The target is a DUF6908 domain-containing protein from Halobacteria.

Target sequence: MVKFRNIITSIVSQHGESIDSEFYLDIESDSDEIMDLSIERHGDELTICQYYLQRGDLMRDPEIRFRVESDGEWTPIAYRIDALNAYEYSTEGLDIDDVLETWAENLRSQGFLDS

Starting antibody Fv, numbered sequentially along each chain: VH: EVKLEESGGGLVQPGGSMKLSCAASGFDFSDSAMDWVRQSPEKGLEWVAEIRSKSKGYAIHYAESVKGRFTVSRDDSKSSVYLQMNSLRAEDTGIYYCSGQSSLYWGQGTLVTVSA VL: QVVLTQSPGIMSASPGEKVTITCSASSSVIPVYWFQQKPGTSPKLWIYSTFFRISGVPARFRGSGSGTSYSLTISRMEAEDAATYYCQQKYYEELTFGGGTKLEIK

Modelled complex:
């Protein structure tokens, strides 16, 4: 979680936004081999999605919605994977830390965060 | 419990025809793309055809090796997908799997043998 | 048509050994899927979207790669991991599988 939160916060900052403000970012990759990234903050909800086109269809893979708590913690409440036609939702939070750790490493290696 | 069950395989002569069926249950079939995938010792796994869901216009795609000979169809009211195979060749021999939801779900397969 | 070339075709590994299976694409693809198949059974989706394990897949499995170069890694081989592994691309209109890698336990 901490790695993922730090990576996303840094990406958002590099694009001139603050993680705590209203924004919508659609970050296109320079390469056809890398999924595009969208990050949206609306109220206390933060939605992060990587997506690609499969035969012209938009495929969210994954899309995760977080509730940003008053103490700054991010609670994952929705998890969607179009490739699997899968959707999970819990107001109490989802147990997906392994997904988030993997995704944080991927975002760094894919070049979304400049050094 | 998700279940996909293929049927209709068997022995057929070259140039013959055969229709495979796949009955599905335990998932949202009407919102799922469905695929046929075949397997042989010589070629391994080989994608054959896809038919998309109603929300995707029932779009159909075929492997080049089967275009013009095979026709995929679906009946959402029966949660079933079909593969009509015409002008069969020895190279079409294999186990034919029904696969759902981007290969998340697989049936047990049905054997098709095309033998001169 | 995109060709996926898996390497090696066959390999053996001792328990606890690190295993890496590669999948090279003739053109850039995204993402790649991995399947595990044991004799007499249907393939099982194992890794989706290049990186992510299907629920129930042990944490020792990891997918990686981008563009034309992808890999499946087992950090510590277990006897139950002996199987044939296939990669797949769904980027282009014609879906293709790799030729398979048969992984055996020593």
């Amino acid at each position: 979680m901490v790695k993922f939160r730090n990576i996303i916060t840094s990406i958002v900052s590099q694009h001139g936004e603050s993680i705590d403000s209203e924004f919508y970012l659609d970050i296109e990759s320079d390469s056809d081999e890398i999924m595009d990234l969208s990050i949206e903050r609306h109220g206390d909800e933060l939605t992060i999605c990587q997506y690609y086109l499969q035969r012209g269809d938009l495929m969210r893979d994954p899309e995760i919605r977080f509730r940003v708590e008053s103490d700054g913690e991010w609670t994952p409440i929705a998890y969607r994977i179009d490739a699997l036609n899968a959707y999970e939702y819990s107001t109490e939070g989802l147990d997906i830390d392994d997904v988030l750790e993997t995704w944080a490493e991927n975002l760094r290696s894919q070049g979304f965060l400049d050094s | 419990e998700v279940k996909l069950e293929e049927s209709g395989g068997g022995l057929v002569q070259p140039g013959g025809s055969m229709k495979l069926s796949c009955a599905a249950s335990g998932f949202d079939f009407s919102d799922s793309a469905m695929d046929w995938v075949r397997q042989s010792p010589e070629k391994g796994l080989e994608w054959v055809a896809e038919i998309r869901s109603k929300s995707k216009g029932y779009a159909i795609h075929y492997a080049e090796s089967v275009k013009g000979r095979f026709t995929v169809s679906r009946d959402d009211s029966k949660s079933s997908v079909y593969l009509q195979m015409n002008s069969l060749r020895a190279e079409d021999t294999g186990i034919y799997y029904c696969s759902g939801q981007s290969s998340l779900y697989w049936g047990q397969g049905t054997l098709v043998t095309v033998s001169a | 048509q995109v060709v996926l070339t898996q390497s090696p075709g066959i390999m053996s590994a001792s328990p606890g050994e690190k295993v890496t299976i590669t999948c090279s694409a003739s053109s850039s693809v995204i993402p790649v899927y991995w399947f595990q198949q044991k004799p007499g059974t249907s393939p099982k989706l194992w890794i989706y979207s290049t990186f992510f394990r299907i629920s129930g897949v042990p944490a020792r499995f990891r997918g990686s790669g981008s563009g034309t170069s992808y890999s499946l890694t087992i950090s510590r081989m277990e006897a139950e991991d002996a199987a044939t592994y296939y990669c797949q691309q769904k980027y282009y209109e014609e879906l293709t599988f790799g030729g398979g890698t048969k992984l055996e336990i020593k």

All structures and binding changes described here are computed predictions for each variant, not measurements.

## Trial 1: light-chain Ser28

If light-chain Ser28Gln is applied to the starting design, predicted binding goes down. Serine at this CDR-L1 position only grazes target Glu33, and the longer glutamine does the same. The contacts do not explain the decline, and the starting design remains the current lead.

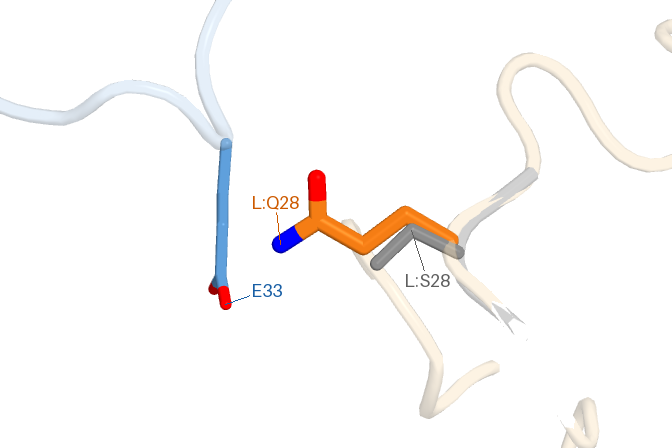
Light-chain Ser28Gln near target Glu33, with the old binder laid onto the new pose, the old side chain gray, the new one orange and the target residue blue. These views use one predicted model apiece and draw its polar contacts as dashes; the text goes by what most predictions agree on, which may be fewer bonds.

## Trial 2: heavy-chain Gln101

Modelling heavy-chain Gln101Val suggests essentially unchanged binding to the target. The CDR-H3 glutamine hydrogen-bonds to the backbone of target Leu84, whereas the nonpolar valine rests against Leu84 and Asn85. The added packing may offset the lost bond. The substitution is not kept.

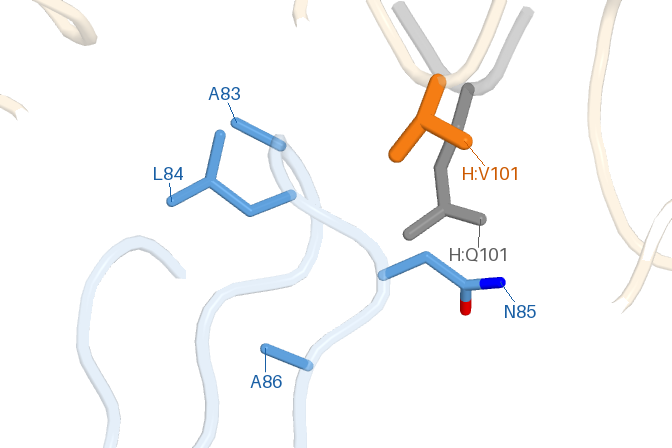
Heavy-chain Gln101Val beside target Ala83, Leu84, Asn85 and Ala86.

## Trial 3: light-chain Ser49

If light-chain Ser49Thr goes ahead, the current lead is predicted to be outperformed. Serine in this CDR-L2 position lies against target Asp61 and hydrogen-bonds to it. Threonine keeps both interactions and also reaches target Met35, so its extra methyl group plausibly adds nonpolar contact without sacrificing the hydroxyl. This variant becomes the current lead.

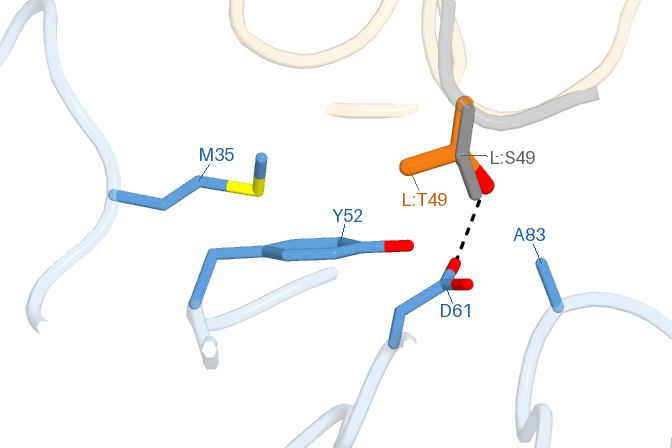
Light-chain Ser49Thr among target Met35, Tyr52, Asp61 and Ala83.

## Trial 4: heavy-chain Ser102, light-chain Thr49 and Tyr92

The predicted affinity conferred by heavy-chain Ser102Leu with light-chain Thr49Asp and Tyr92Asp trails that of the current lead by a wide margin. Heavy-chain Leu102 touches target Ala83 but cannot reproduce serine's hydrogen bond to its backbone. Light-chain Asp49 gains a hydrogen bond to target Tyr52, yet loses Met35 and places a negative charge beside Asp61. Light-chain residue 92 stays at the fringe of target Arg55. Charge repulsion and the lost backbone bond are both plausible causes, and none of the substitutions is kept.

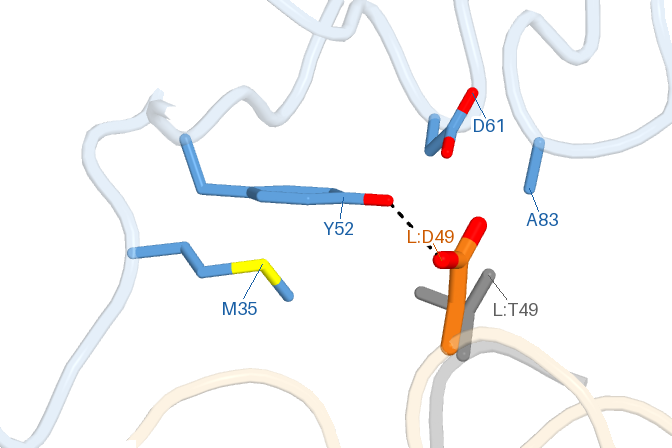
Light-chain Thr49Asp among target Met35, Tyr52, Asp61 and Ala83.

## Trial 5: light-chain Ser28

With light-chain Ser28Arg present, the binder's hold on the target is expected to stay about the same. Where serine only brushes target Glu33, arginine extends to Asp32, lying against it and hydrogen-bonding to its backbone. These contacts bring no clear benefit, perhaps because fixing a long, flexible side chain has its own cost. Serine is retained.

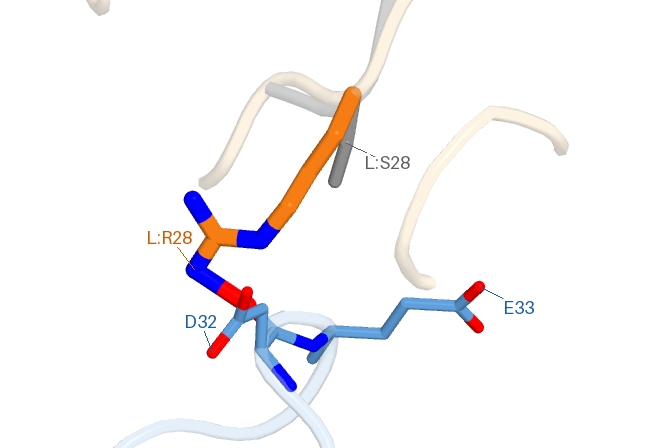
Light-chain Ser28Arg near target Asp32 and Glu33.

## Trial 6: heavy-chain Ser32, light-chain Ile30 and Tyr92

For the variant combining heavy-chain Ser32Asn with light-chain Ile30Gln and Tyr92Leu, predicted affinity rises relative to the current lead. In CDR-H1, Asn32 hydrogen-bonds to target Asn85, where serine has no consistent contact. In CDR-L1, Gln30 exchanges isoleucine's packing against target Ile34 and Met35 for a hydrogen bond to the target's Asp32 backbone. Light-chain Leu92, like tyrosine, scarcely meets target Arg55.

Elsewhere, heavy-chain Ser102 and Leu104 gain contact with target Leu84, and light-chain Glu93 trades its backbone hydrogen bond to target Arg55 for packing. The new amide hydrogen bonds may underlie the gain, although no substitution is tested alone. All three are carried forward.

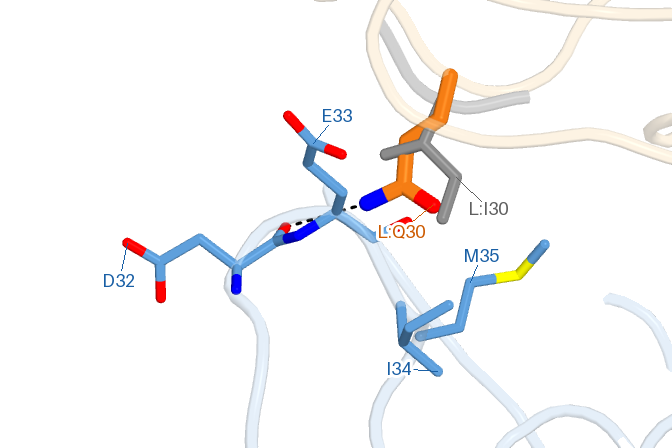
Light-chain Ile30Gln beside target Asp32, Glu33, Ile34 and Met35.

## Trial 7: heavy-chain Gln101, light-chain Gln30

If heavy-chain Gln101Trp and light-chain Gln30Met are applied, computed binding stays roughly flat. Tryptophan preserves the hydrogen bond to the backbone of target Leu84. Methionine gives up the bond to target Asp32 and instead lies along Glu33, Ile34 and Met35, while light-chain Glu93 loses its packing against target Arg55. Both sites appear tolerant, though opposing effects could be cancelling. Neither substitution is kept.

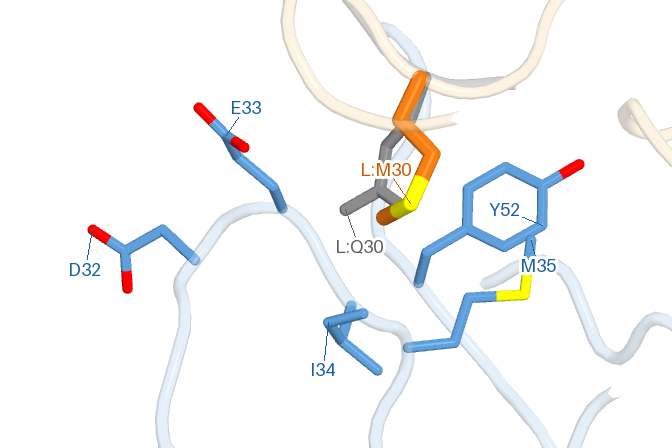
Light-chain Gln30Met with target Asp32 to Met35 and Tyr52.

## Trial 8: light-chain Tyr33

Modelling light-chain Tyr33Ile suggests much poorer binding to the target. In the current lead, this CDR-L1 tyrosine rests on target Ala83. The variant cannot be placed on the target with confidence, so its contacts are unknown. The shorter, branched isoleucine may be unable to fill the space of the aromatic ring, and tyrosine is retained.

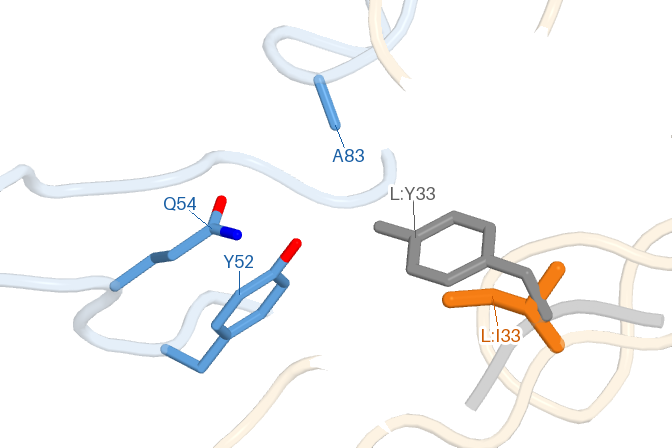
Light-chain Tyr33Ile with target Tyr52, Gln54 and Ala83.

## Trial 9: heavy-chain Ser102, light-chain Tyr33

If heavy-chain Ser102Asn and light-chain Tyr33Ile go ahead together, the current lead is predicted to be by far the better binder. Asparagine keeps the hydrogen bond to the target's Ala83 backbone, adds one to Gln54 and shifts its packing from Leu84 to Ala83. Isoleucine makes no lasting contact with the target. Some packing appears elsewhere, but heavy-chain Asp31 and Asn32 lose their hydrogen bonds to target Asn85. Given trial 8, the missing tyrosine is the likely main cause. Both substitutions are discarded.

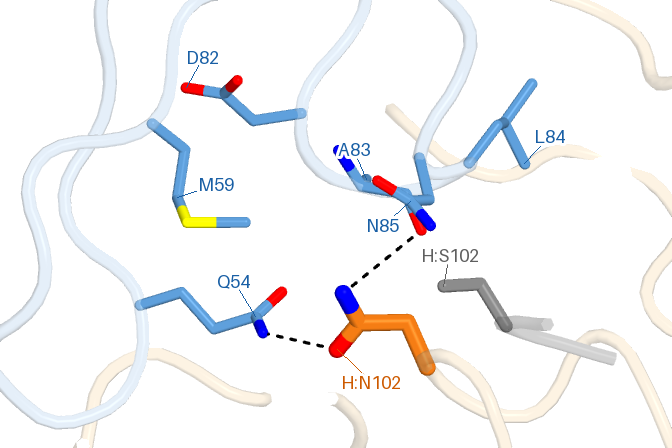
Heavy-chain Ser102Asn with target Gln54, Met59 and Asp82 to Asn85.

## Trial 10: heavy-chain Asn32, light-chain Ser28 and Tyr48

The modelled affinity conferred by heavy-chain Asn32Phe with light-chain Ser28Gly and Tyr48Trp falls far short of the current lead's. Phenylalanine touches target Asn85 but cannot hydrogen-bond to it, and the neighbouring bond from heavy-chain Asp31 also disappears. Glycine, like serine, hardly engages target Glu33.

At light-chain framework position 48, tryptophan keeps contact with target Ile81 and Leu84 and adds Asp61 and Ala83, but loses tyrosine's hydrogen bond to Tyr79. Light-chain Tyr33 also leaves target Ala83. Lost hydrogen bonds and added bulk may outweigh the gains, which include a salt bridge from heavy-chain Asp35 to target Arg55. The individual effects are unresolved, and nothing is carried forward.

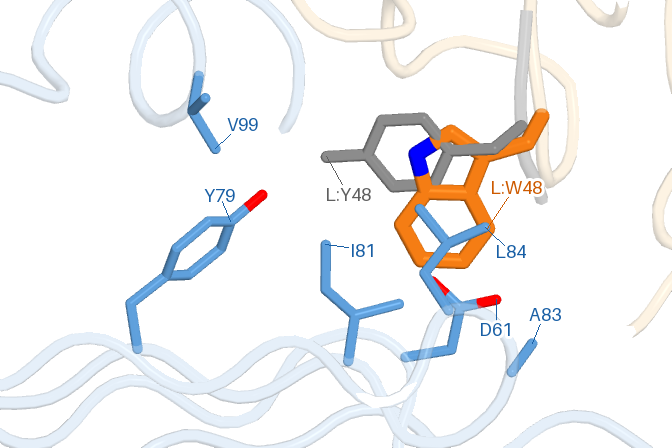
Light-chain Tyr48Trp among target Asp61, Tyr79, Ile81, Ala83 and Leu84.

## Trial 11: light-chain Phe52

With light-chain Phe52Thr present, the binder's hold on the target is predicted to loosen sharply. The CDR-L2 phenylalanine sits against a largely nonpolar patch formed by target Pro62 and the helical residues Val99, Thr102 and Trp103. The small, polar threonine only skims target Thr102 and Asn106. The binder also shifts, gaining contacts at target Arg55 and Tyr52 but losing the CDR-H1 hydrogen bonds to Asn85. This suggests that the ring helps position the whole Fv, and phenylalanine is retained.

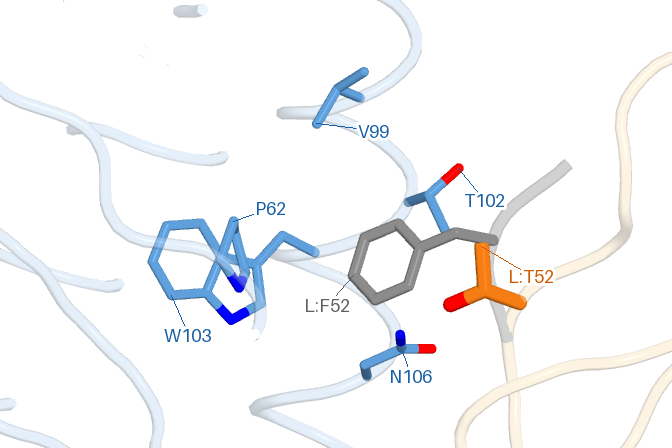
Light-chain Phe52Thr with target Pro62, Val99, Thr102, Trp103 and Asn106.

## Trial 12: heavy-chain Leu104, light-chain Tyr48 and Arg53

For the variant carrying heavy-chain Leu104Phe with light-chain Tyr48Lys and Arg53Trp, predicted affinity falls steeply. In the current lead, the leucine contacts target Leu84, the tyrosine engages Tyr79, Ile81 and Leu84, and the arginine forms a salt bridge with Asp98. No reliable complex emerges for the variant, so its contacts cannot be read. Introducing a charge beside nonpolar residues and removing a salt bridge could both be costly. The current lead is unchanged.

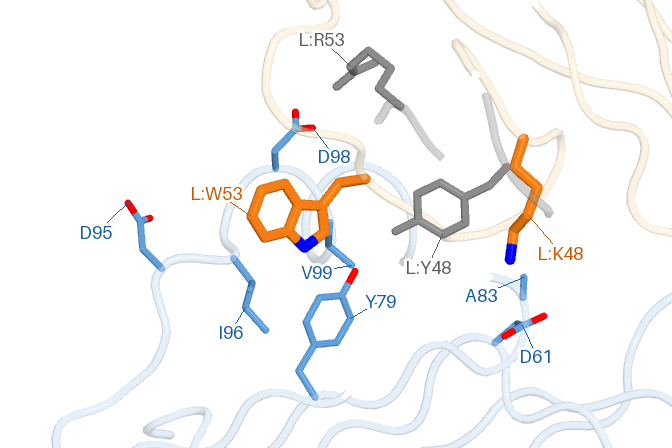
Light-chain Tyr48Lys and Arg53Trp, laid onto the earlier design's pose, near target Asp61, Tyr79, Ala83, Asp98 and Val99.

## Trial 13: light-chain Thr49

If the reversion light-chain Thr49Ser is applied, predicted binding stays about level. Threonine now rests against target Met35 and Asp61, whereas serine offers only a hydrogen bond to Asp61. Light-chain Ile54 also loses contact with target Leu84. The advantage of threonine in trial 3 therefore seems to depend on the surrounding sequence, which has since changed. Threonine stays in the current lead.

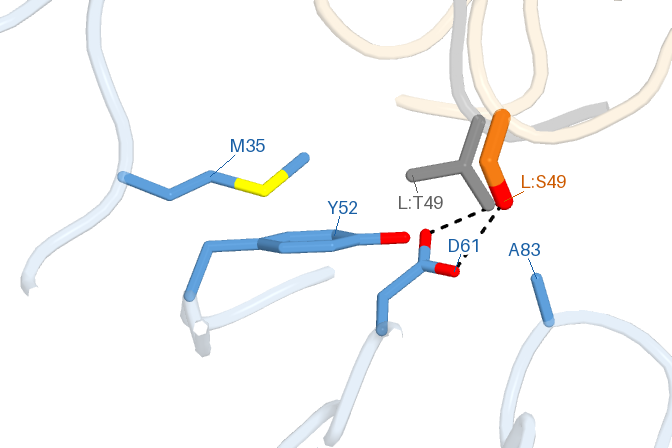
Light-chain Thr49Ser among target Met35, Tyr52, Asp61 and Ala83.

## Trial 14: light-chain Phe51, Phe52 and Lys90

Modelling light-chain Phe51Ile, Phe52Met and Lys90Arg together suggests far poorer binding. In the current lead, light-chain Phe51 lies against target Asn106, its neighbour Phe52 covers the patch around target Trp103, and the lysine only grazes target Gln54 and Arg55. The variant's placement is too uncertain to assign contacts. Loss of the adjacent rings is a plausible cause, consistent with trial 11 but not isolated here. None of the substitutions is kept.

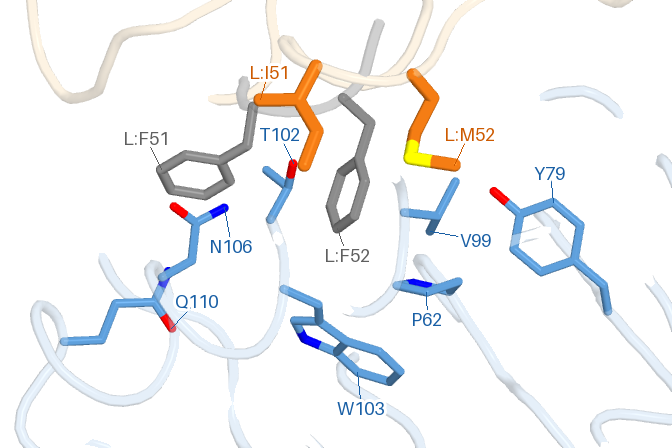
Light-chain Phe51Ile and Phe52Met near target Pro62, Val99, Thr102, Trp103 and Asn106.

## Trial 15: heavy-chain Ser102, light-chain Gln30 and Glu93

If heavy-chain Ser102Ile goes ahead with light-chain Gln30Phe and Glu93Tyr, the current lead is expected to remain the better binder. Isoleucine touches target Ala83 without serine's hydrogen bond or its Leu84 contact. Phenylalanine replaces the bond to target Asp32 with packing against Met35 and Tyr52. Tyrosine lies along target Arg55 and Gly56 and bonds to Arg55 through its own backbone. Other contacts rearrange, including the loss of light-chain Tyr33 from target Ala83. The extra nonpolar surface apparently does not repay what is lost, and the set is discarded.

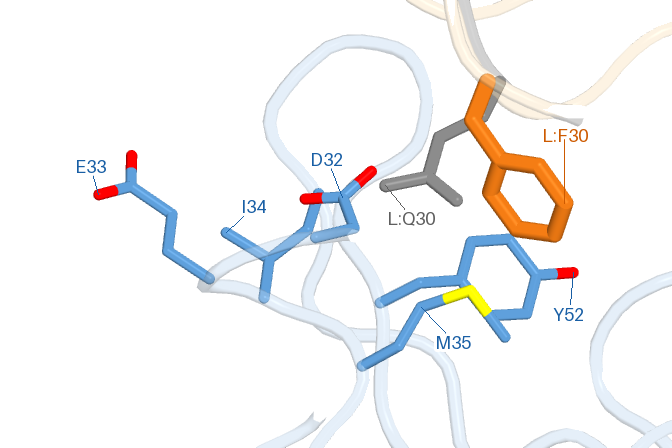
Light-chain Gln30Phe with target Asp32 to Met35 and Tyr52.

## Trial 16: light-chain Pro31 and Glu94

The predicted affinity conferred by light-chain Pro31Thr and Glu94Pro exceeds that of the current lead. Their direct contacts do not explain this: threonine rests on target Tyr52 as proline does, and residue 94 has no stable target contact in either form.

Nearby, however, light-chain Gln30 gains contact with target Tyr52, light-chain Tyr91 meets target Gln54, and light-chain Glu93 forms a salt bridge with target Arg55, although light-chain Thr49 leaves target Met35. Because proline restricts the backbone, removing one from CDR-L1 and adding one to CDR-L3 may position these neighbours more favorably. Both substitutions are carried forward, with their separate contributions unknown.

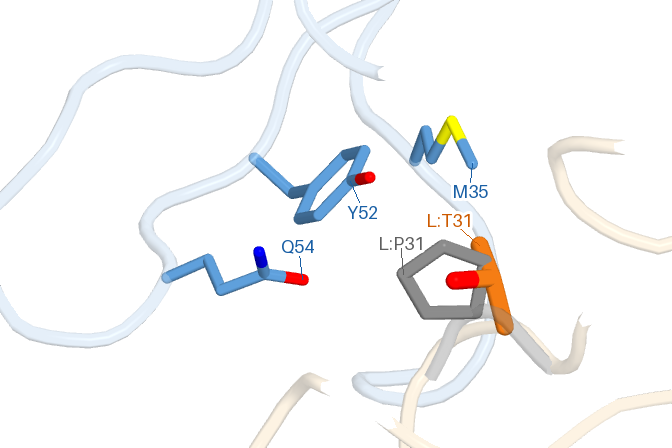
Light-chain Pro31Thr beside target Met35, Tyr52 and Gln54.

## Trial 17: light-chain Phe52

With light-chain Phe52Ile present, the binder's modelled hold on the target loosens. Isoleucine keeps contact with target Pro62 and Val99 but not Thr102 or Trp103, which light-chain Phe51 now touches instead. Light-chain Ser28 also gains a hydrogen bond to the backbone of target Asp32. The penalty is milder than that of threonine in the earlier lead, suggesting that a smaller hydrophobic side chain partly replaces the ring. Phenylalanine is retained.

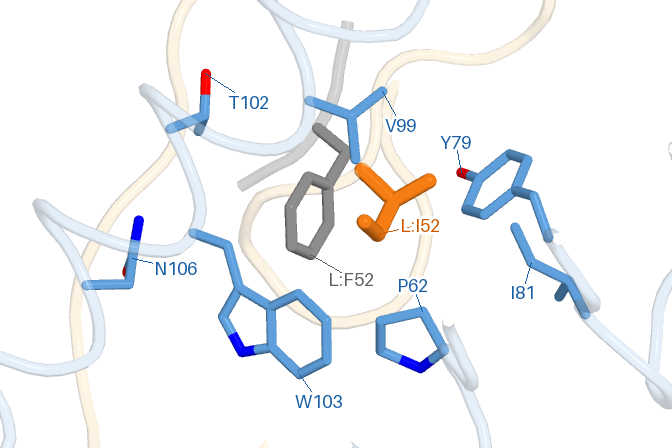
Light-chain Phe52Ile among target Pro62, Val99, Thr102 and Trp103.

## Final design and target preferences

The best design overall is that of trial 16, which is predicted to bind far better than the starting Fv and has a confidently modelled interface. It carries heavy-chain Ser32Asn and light-chain Ile30Gln, Pro31Thr, Ser49Thr, Tyr92Leu and Glu94Pro.

Final sequence: VH: EVKLEESGGGLVQPGGSMKLSCAASGFDFSDNAMDWVRQSPEKGLEWVAEIRSKSKGYAIHYAESVKGRFTVSRDDSKSSVYLQMNSLRAEDTGIYYCSGQSSLYWGQGTLVTVSA VL: QVVLTQSPGIMSASPGEKVTITCSASSSVQTVYWFQQKPGTSPKLWIYTTFFRISGVPARFRGSGSGTSYSLTISRMEAEDAATYYCQQKYLEPLTFGGGTKLEIK

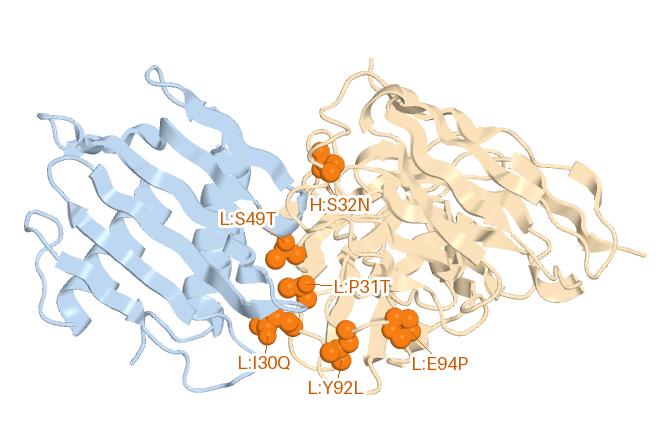
The whole final complex, with the target pale blue, the binder pale orange and side chains that differ from the start as orange spheres.

The predictions most clearly favor two light-chain aromatics: Phe52 against target Pro62, Val99, Thr102 and Trp103, and Tyr33 against target Ala83. Combined substitutions give less direct support for keeping light-chain Tyr48, which bonds to target Tyr79 while covering Ile81 and Leu84, and light-chain Phe51 against target Asn106.

Around these rings, the favored side chains are compact and polar. They are threonine or serine at light-chain 49 beside target Asp61, serine at heavy-chain 102 for the target's Ala83 backbone, and asparagine at heavy-chain 32 for target Asn85. Light-chain Thr31 and Pro94 are favored as a pair, while heavy-chain 101 and possibly light-chain 30 accept varied chemistry.

Complementary charges complete the modelled interface, although none is tested alone. Heavy-chain Glu50 and light-chain Glu93 pair with target Arg55, heavy-chain Arg52 and Lys56 with target Asp57, and light-chain Arg53 and Arg62 with target Asp98 and Glu105, respectively.

The predictions argue against shrinking the rings at light-chain 33 and 52. More tentatively, they disfavor an acidic residue beside target Asp61, a charge against target Ile81 and Leu84, and nonpolar replacements for the hydrogen-bonding residues at heavy-chain 32 and 102.